# Side-chain changes in a minibinder against a MarR-type protein

The surface covered by this binder is formed mainly by two helices of the target, an HTH marR-type domain-containing protein from Bacillota, together with the end of a strand and short loops. It mixes hydrophobic side chains with amides and charged groups. The binder is a 63-residue miniprotein that lays two helices across it.

Target sequence: MDQINNVEAIEKYLRKVDSIIKKKGREILKEYNITGPQFNALQYLIKEGDLTIGEISEKLALAYSTITDLVDRMEKNGLVVRVRDDKDRRVVRIKVLDKGFEILQKVLNRRIDYLEKMLSSFTEEEKSSLVKNLEKLYISMEREL

Starting binder sequence: GNEWKKRIRKRLERIFKRRYKEFKKEMAKKFGKDSKEFKKALKDFKEYQARKLELILEVLAEQ

Predicted starting complex, target first:
């Protein structure tokens, strides 16, 4: 009986926490004048290296024309630059500039800072227990994917 | 496996080195060169940058 009530409460608060984290994430991006798709593009470009617009289109699952517009805005904001491929100068690749790396760092820092503030009333034991239980749930869910 | 991490680490270390030079100038102006506060501020800044570099690599690995 109590376990059934706890499962319903866990579902409720996972849904509420997820909603708030997503809202806060959008607010943080807005502080740095960057959209969600732009932030996702930065992450792929940083991790996988200089990509073409077609490769970014595939990674983000967005239309080619949408990525062209997105890259134009990112370039105007100094986050990226178009460069020609070293081996085939007909190929144009998108290179992340230092400002793009810096914005990635700042956004991630702000997300952690937010959680630190929200957890300020928690003891270290409470934080450790939360990590343990979230990790256990995550592993169970990922196994079923 | 780890080639992208090495590439990104090298790039971020270069960016952090530039930030460190700027920070060093600011802290020298604020506390004075060779003060205890100046030396501690530089040590703390380097440790902070190292932790943030590792956070970036962890987040990107989840991608």
């Amino acid at each position: 009986m109590d376990q059934i009530n706890n499962v319903e409460a866990i579902e409720k608060y996972l849904r509420k926490v997820d909603s708030i984290i997503k809202k806060k994430g959008r607010e943080i991006l807005k502080e740095y004048n960057i959209t969600g798709p732009q932030f996702n593009a930065l992450q792929y470009l940083i991790k996988e290296g200089d990509l073409t617009i077609g490769e970014i289109s595939e990674k983000l699952a967005l239309a080619y024309s949408t990525i062209t517009d997105l890259v134009d805005r990112m370039e105007k904001n100094g986050l990226v630059v178009r460069v020609r491929d070293d081996k085939d100068r007909r190929v144009v690749r998108i290179k992340v500039l230092d400002k793009g790396f810096e914005i990635l760092q700042k956004v991630l820092n702000r997300r952690i800072d937010y959680l630190e503030k929200m957890l300020s009333s928690f003891t270290e034991e409470e934080k450790s227990s939360l990590v343990k239980n979230l990790e256990k749930l995550y592993i169970s869910m990922e196994r079923e994917l | 496996g780890n080639e992208w991490k090495k590439r990104i680490r090298k790039r971020l270390e270069r960016i952090f080195k530039r930030r460190y030079k700027e920070f060093k100038k600011e802290m020298a102006k604020k506390f004075g060169k060779d003060s205890k506060e100046f030396k501690k501020a530089l040590k703390d800044f380097k440790e902070y940058q190292a932790r943030k570099l590792e956070l970036i690599l962890e987040v990107l690995a989840e991608q």

All structures and effects on binding described here are computed, not measured. Each mutant is made from the template, the best design so far, and compared with it.

## Q63L

The binder's last residue, Gln63, lies in a loop against target Gln43, Tyr44 and Lys47 and hydrogen bonds to the Gln43 backbone. Changing it to leucine is computed to be favorable. Leu63 loses the hydrogen bond but touches the same residues, suggesting that nonpolar packing against the ring and side-chain carbons is worth more here. This mutant becomes the template.

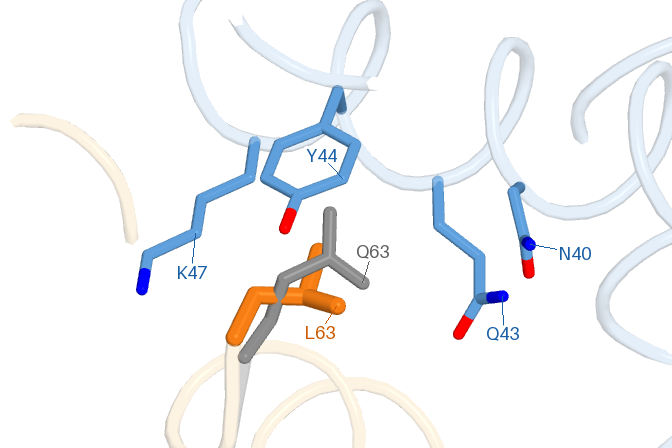
Q63L, with the old side chain in gray, the new one in orange, and target Asn40, Gln43, Tyr44 and Lys47 in blue. Only one of the repeated predictions is pictured each time, with dashes for its possible hydrogen bonds; the text counts only contacts that most of the models share.

## R7E+R18H

In binder helix 1, Arg7 hydrogen bonds to the backbone of target Ile46 and Lys47, and Arg18 forms a salt bridge with target Asp98. Replacing them with glutamate and histidine, respectively, is predicted to weaken binding greatly. Neither new residue keeps a stable contact, and this mutant alone cannot apportion the loss.

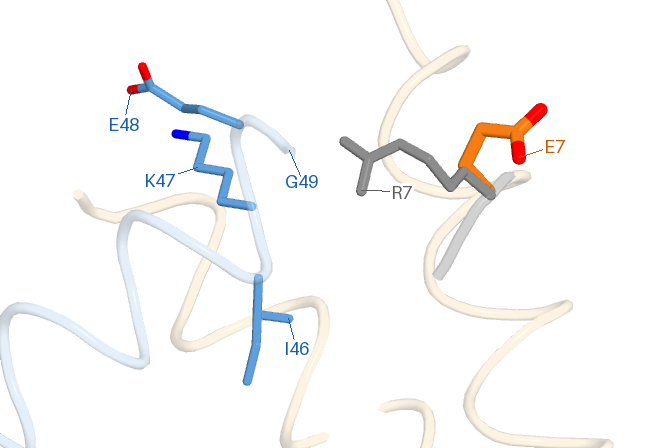
R7E beside target Ile46, Lys47, Glu48 and Gly49.

## R7E

Here only Arg7, the binder's link to the Ile46 and Lys47 backbone, becomes glutamate. The change is computed to be unfavorable. Glu7 makes no lasting contact, probably because a carboxylate cannot donate hydrogen bonds to carbonyl oxygens. The larger loss in the double mutant suggests that Arg18 also contributes.

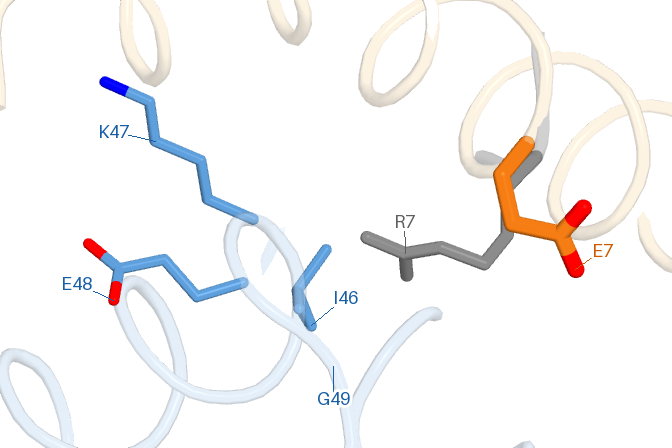
The single change R7E, with target Ile46, Lys47, Glu48 and Gly49.

## R7H

Histidine now replaces the same backbone-bonding arginine, and is predicted to weaken binding. His7 does not engage the target. Although it can donate a hydrogen bond, it is likely too short to reach.

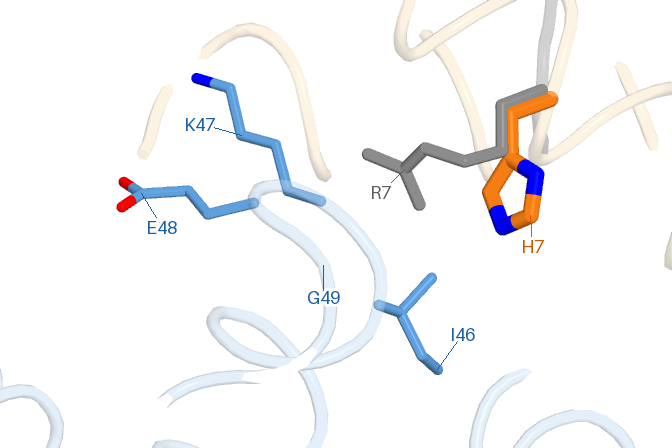
R7H near target Ile46, Lys47, Glu48 and Gly49.

## F16Y

Phe16 in binder helix 1 rests against target Gln105. A change to tyrosine is computed to be neutral. Tyr16 keeps the packing and adds a hydrogen bond to Gln105, which may merely replace one with water. The template retains phenylalanine.

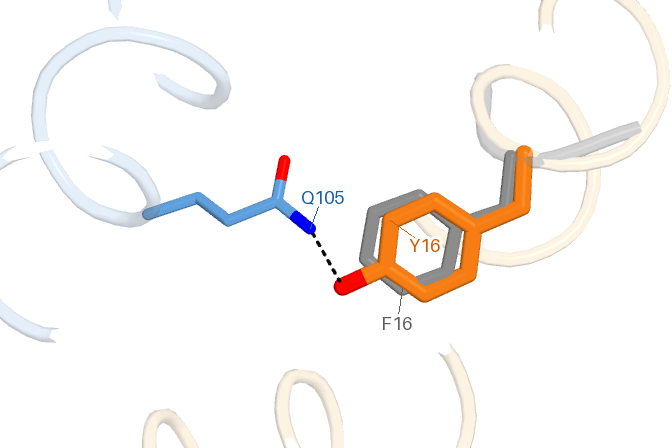
F16Y with target Gln105.

## L63S

Serine replaces binder Leu63, which covers target Gln43, Tyr44 and Lys47. The result is computed to be unfavorable. The packing disappears, leaving only a backbone hydrogen bond to Lys47. Leucine thus ranks above both glutamine and serine, consistent with a preference for nonpolar bulk.

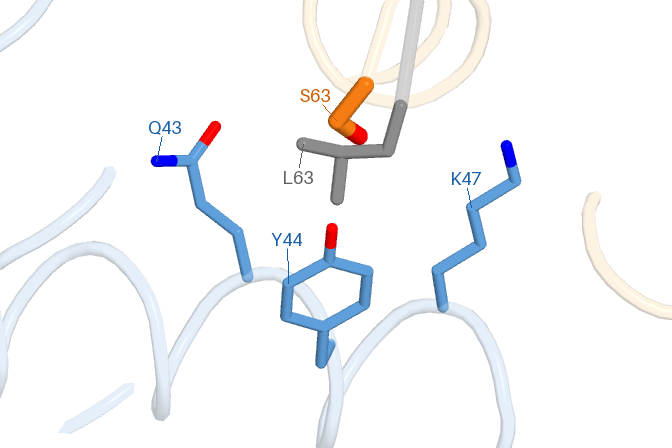
L63S against target Gln43, Tyr44 and Lys47.

## F16N

Binder Phe16, the ring against target Gln105, becomes asparagine. Predicted binding stays about the same. Asn16 hydrogen bonds to Gln105, while contacts elsewhere are both gained and lost. An aromatic ring appears dispensable here, but the change is not kept.

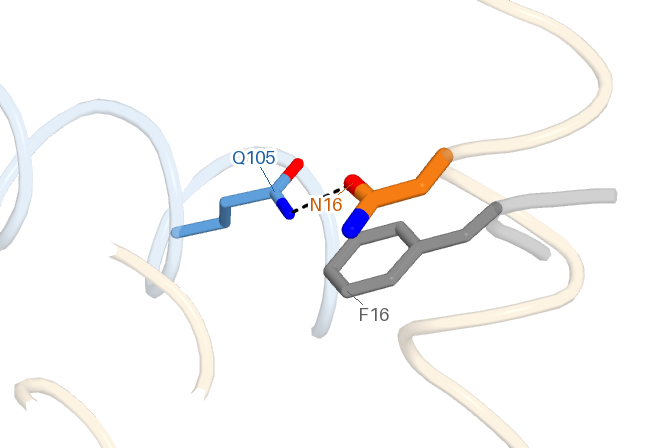
F16N with target Gln105.

## I15V

Ile15 in binder helix 1 fits against target Asp98, Phe101 and Glu102. Shortening it to valine is predicted to weaken binding. Val15 still touches the acidic residues but misses Phe101, so isoleucine's extra carbon probably matters because it reaches the ring.

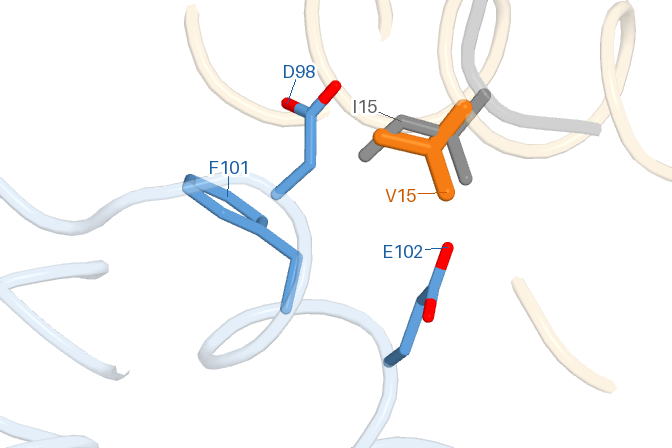
I15V among target Asp98, Phe101 and Glu102.

## R11M

Arg11 in binder helix 1 hydrogen bonds to the backbone of target Val96, forms a salt bridge with Asp98 and lies against Phe101. Methionine here is computed to be strongly unfavorable. The binder can no longer be placed reliably, so its contacts cannot be read. A plausible cause is that methionine offers a long chain without arginine's charge or hydrogen-bond donors.

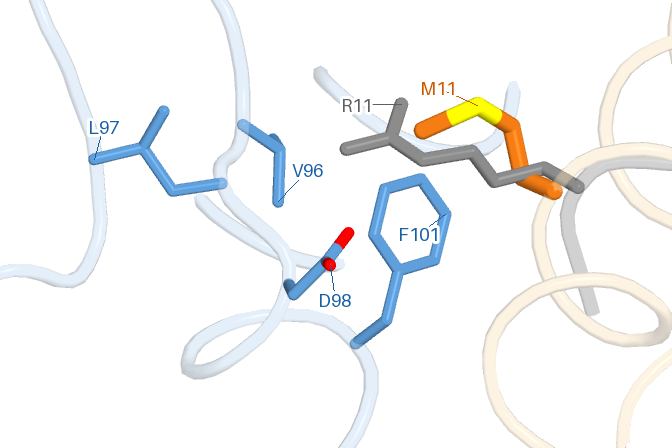
R11M with target Val96, Leu97, Asp98 and Phe101.

## R11K+L55E

Lysine replaces binder Arg11, the partner of target Val96, Asp98 and Phe101, while glutamate replaces Leu55, which packs from helix 2 against target Leu108 and Ile112. Together they are predicted to weaken binding sharply.

Lys11 retains only Phe101, suggesting that positive charge alone does not reproduce arginine's polar contacts. Glu55 keeps Ile112, loses Leu108 and approaches target Glu116, which may repel it. Either change, or both, could be responsible.

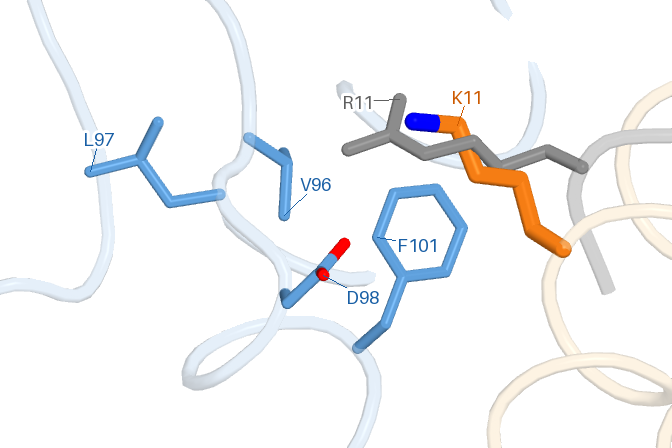
R11K with target Val96, Leu97, Asp98 and Phe101.

## R11M+R18E

Binder Arg11 and Arg18, both paired with target Asp98, become methionine and glutamate. The combination is computed to be strongly unfavorable, and the binder's placement is uncertain. Glutamate might be repelled by Asp98, but R11M alone already causes a large loss, so the effect of R18E is unresolved.

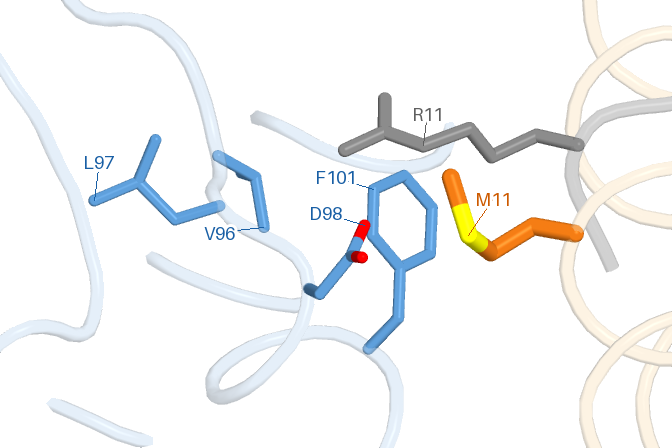
R11M in the double mutant, with target Val96, Leu97, Asp98 and Phe101.

## Y48L

Tyr48 in binder helix 2 only grazes target Asn109 in this template. Leucine in its place is computed to be neutral and is not kept. Leu48 has no persistent contact, but there was apparently little to lose.

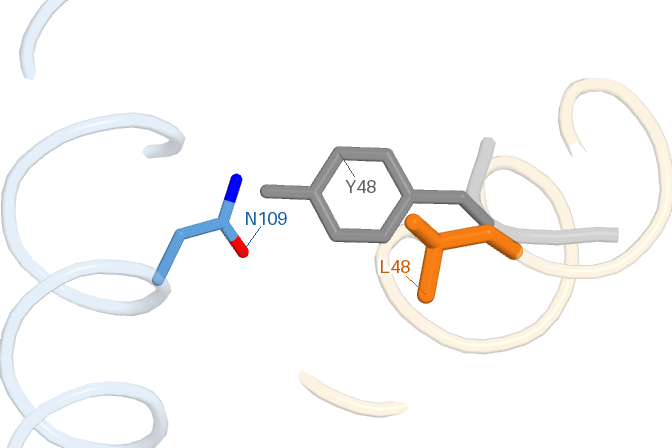
Y48L near target Asn109.

## R19Q

Arg19 in binder helix 1 touches target Glu102, hydrogen bonds to Gln105 and lies near Lys106. Changing it to glutamine is predicted to strengthen binding. Gln19 keeps only the Gln105 bond, and its neutral amide probably relieves repulsion from Lys106. The template is now Q63L+R19Q.

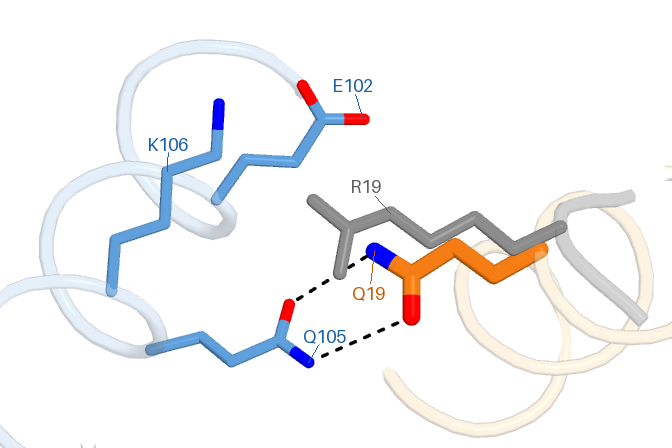
R19Q beside target Glu102, Gln105 and Lys106.

## R7Y

Tyrosine takes the place of binder Arg7, which bonds to the backbone of target Ile46 and Lys47. This is computed to be unfavorable. Tyr7 packs against target Phe101 instead, and among other shifts binder Arg11 loses its bond to Val96. Like glutamate and histidine, tyrosine forfeits the backbone bonds of Arg7, the likely common cause.

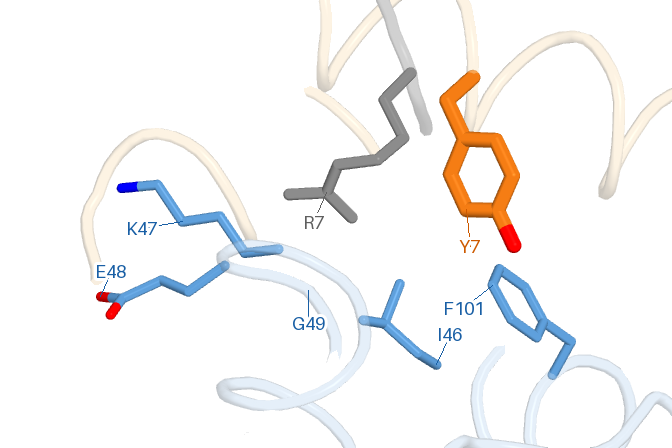
R7Y with target Ile46, Lys47, Glu48, Gly49 and Phe101.

## I15N

Binder Ile15, seated on target Asp98, Phe101 and Glu102, becomes asparagine. The change is predicted to weaken binding greatly. Asn15 only brushes Phe101 and Gln105, and binder Arg11, Arg18 and Gln19 each lose a polar contact, despite gains elsewhere. Together with I15V, this suggests that hydrophobic packing here helps to seat helix 1.

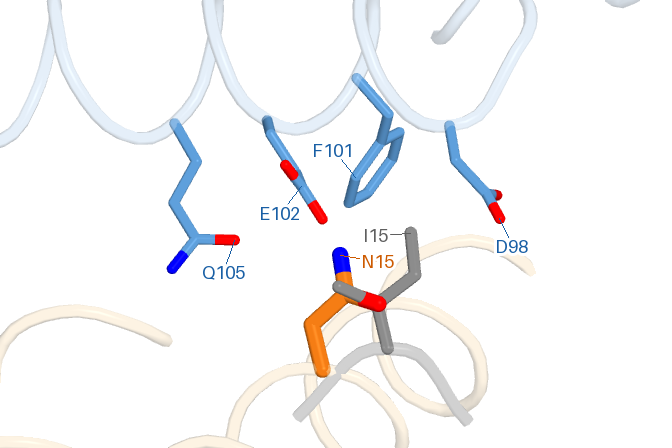
I15N among target Asp98, Phe101, Glu102 and Gln105.

## I8V+Y48K

Ile8 in binder helix 1 touches target Ile46, and Tyr48 hydrogen bonds to target Asn109 in the current template. Changing them to valine and lysine is computed to be favorable. Val8 still touches Ile46, Lys48 has no stable partner, and binder Leu60 loses contact with target Leu104. These contacts do not explain the gain, and neither change is tested alone. Both join the template.

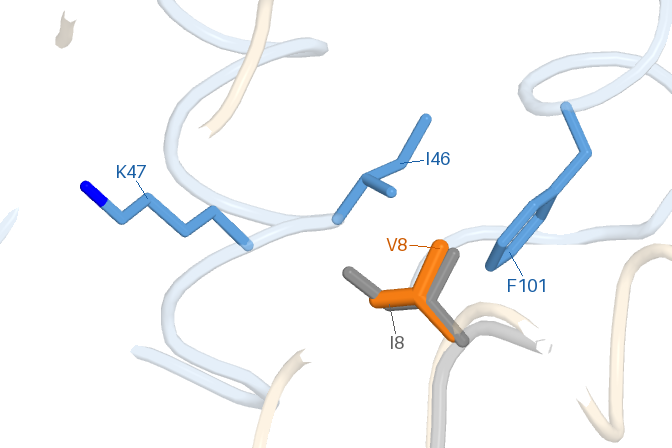
I8V with target Ile46, Lys47 and Phe101.

## F16M

Methionine replaces binder Phe16, which packs against target Gln105. Predicted binding is essentially unchanged, and phenylalanine stays. Met16 makes only glancing contact with Gln105, further evidence of a tolerant position.

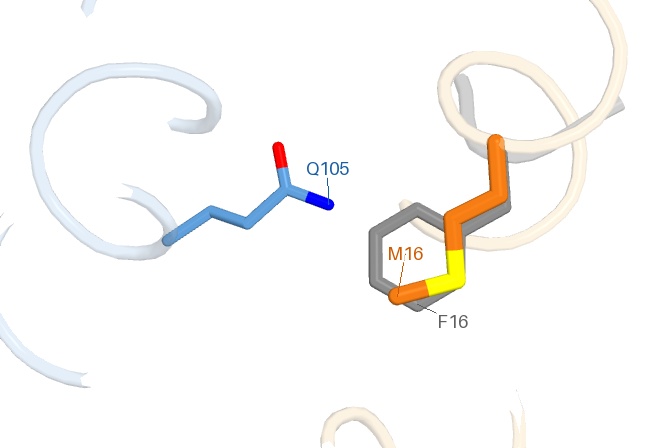
F16M with target Gln105.

## V59F

Val59 in binder helix 2 contacts target Leu108. Enlarging it to phenylalanine is computed to be neutral. Phe59 reaches target Phe39, Gln43 and Leu104 as well as Leu108, while binder Leu60 trades packing against Lys47 for Leu104. There seems to be room for the ring, but the added contacts bring no evident benefit, and valine remains.

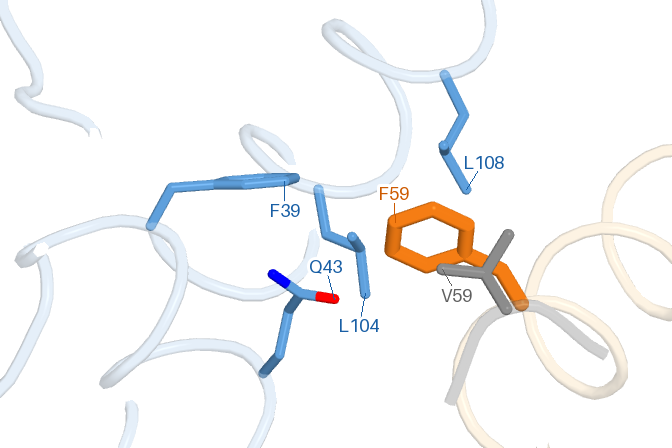
V59F among target Phe39, Gln43, Leu104 and Leu108.

## K52T

Lys52 in binder helix 2 lies against target Asn109. Threonine at this position is predicted to strengthen binding. Thr52 packs against Gln105 and Asn109 and hydrogen bonds to the latter. Binder Lys48 now touches Asn109 and forms a salt bridge with target Asp113, and binder Ile56 reaches target Leu104. The shorter side chain may let helix 2 settle more snugly. The change is kept.

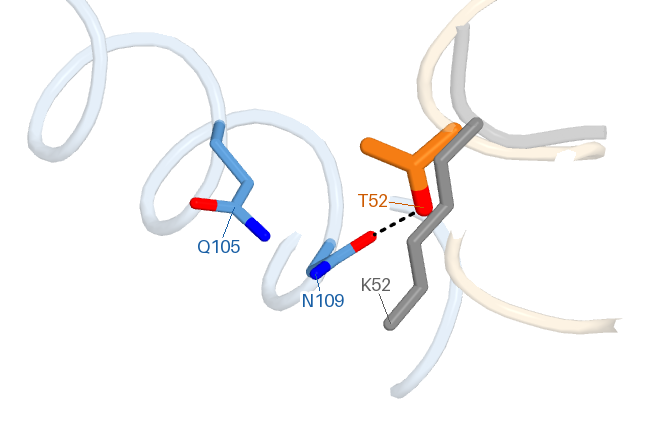
K52T beside target Gln105 and Asn109.

## I8V+R19Q+Y48K+K52T+Q63L

The best design of the series combines these changes. It is predicted to bind far more strongly than the starting binder, and its interface is modelled with confidence.

Final binder sequence: GNEWKKRVRKRLERIFKRQYKEFKKEMAKKFGKDSKEFKKALKDFKEKQARTLELILEVLAEL

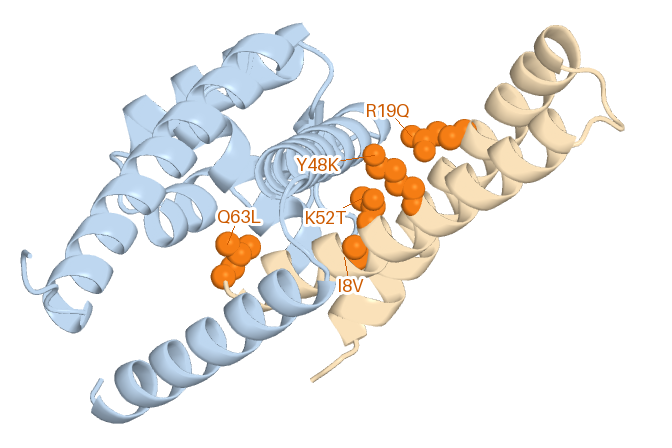
The final complex, with the target in pale blue, the binder in pale orange and the side chains that differ from the start as orange spheres.

The predictions favor a binder whose first helix grips target Asp98 and Phe101, with arginine at binder position 11 and isoleucine at 15, probably supported by Arg18. They also favor arginine at position 7, where it reaches the backbone of target Ile46 and Lys47. Neutral hydrogen-bonding side chains suit the target's amides: binder Gln19 for Gln105, and Thr52 for Asn109. Leucine at position 63 suits the patch around target Tyr44. Binder Leu55, Ile56 and Val59 cover target Leu108 and its hydrophobic neighbors, although their individual contributions are not established. Val8 and Lys48 are supported only as a pair, and position 16 accepts varied side chains.

The predictions disfavor replacing Arg7 or Arg11, placing a smaller or polar residue at position 15, and shrinking position 63 to serine. More tentatively, they argue against a positive charge beside target Lys106 or a negative one beside target Glu116.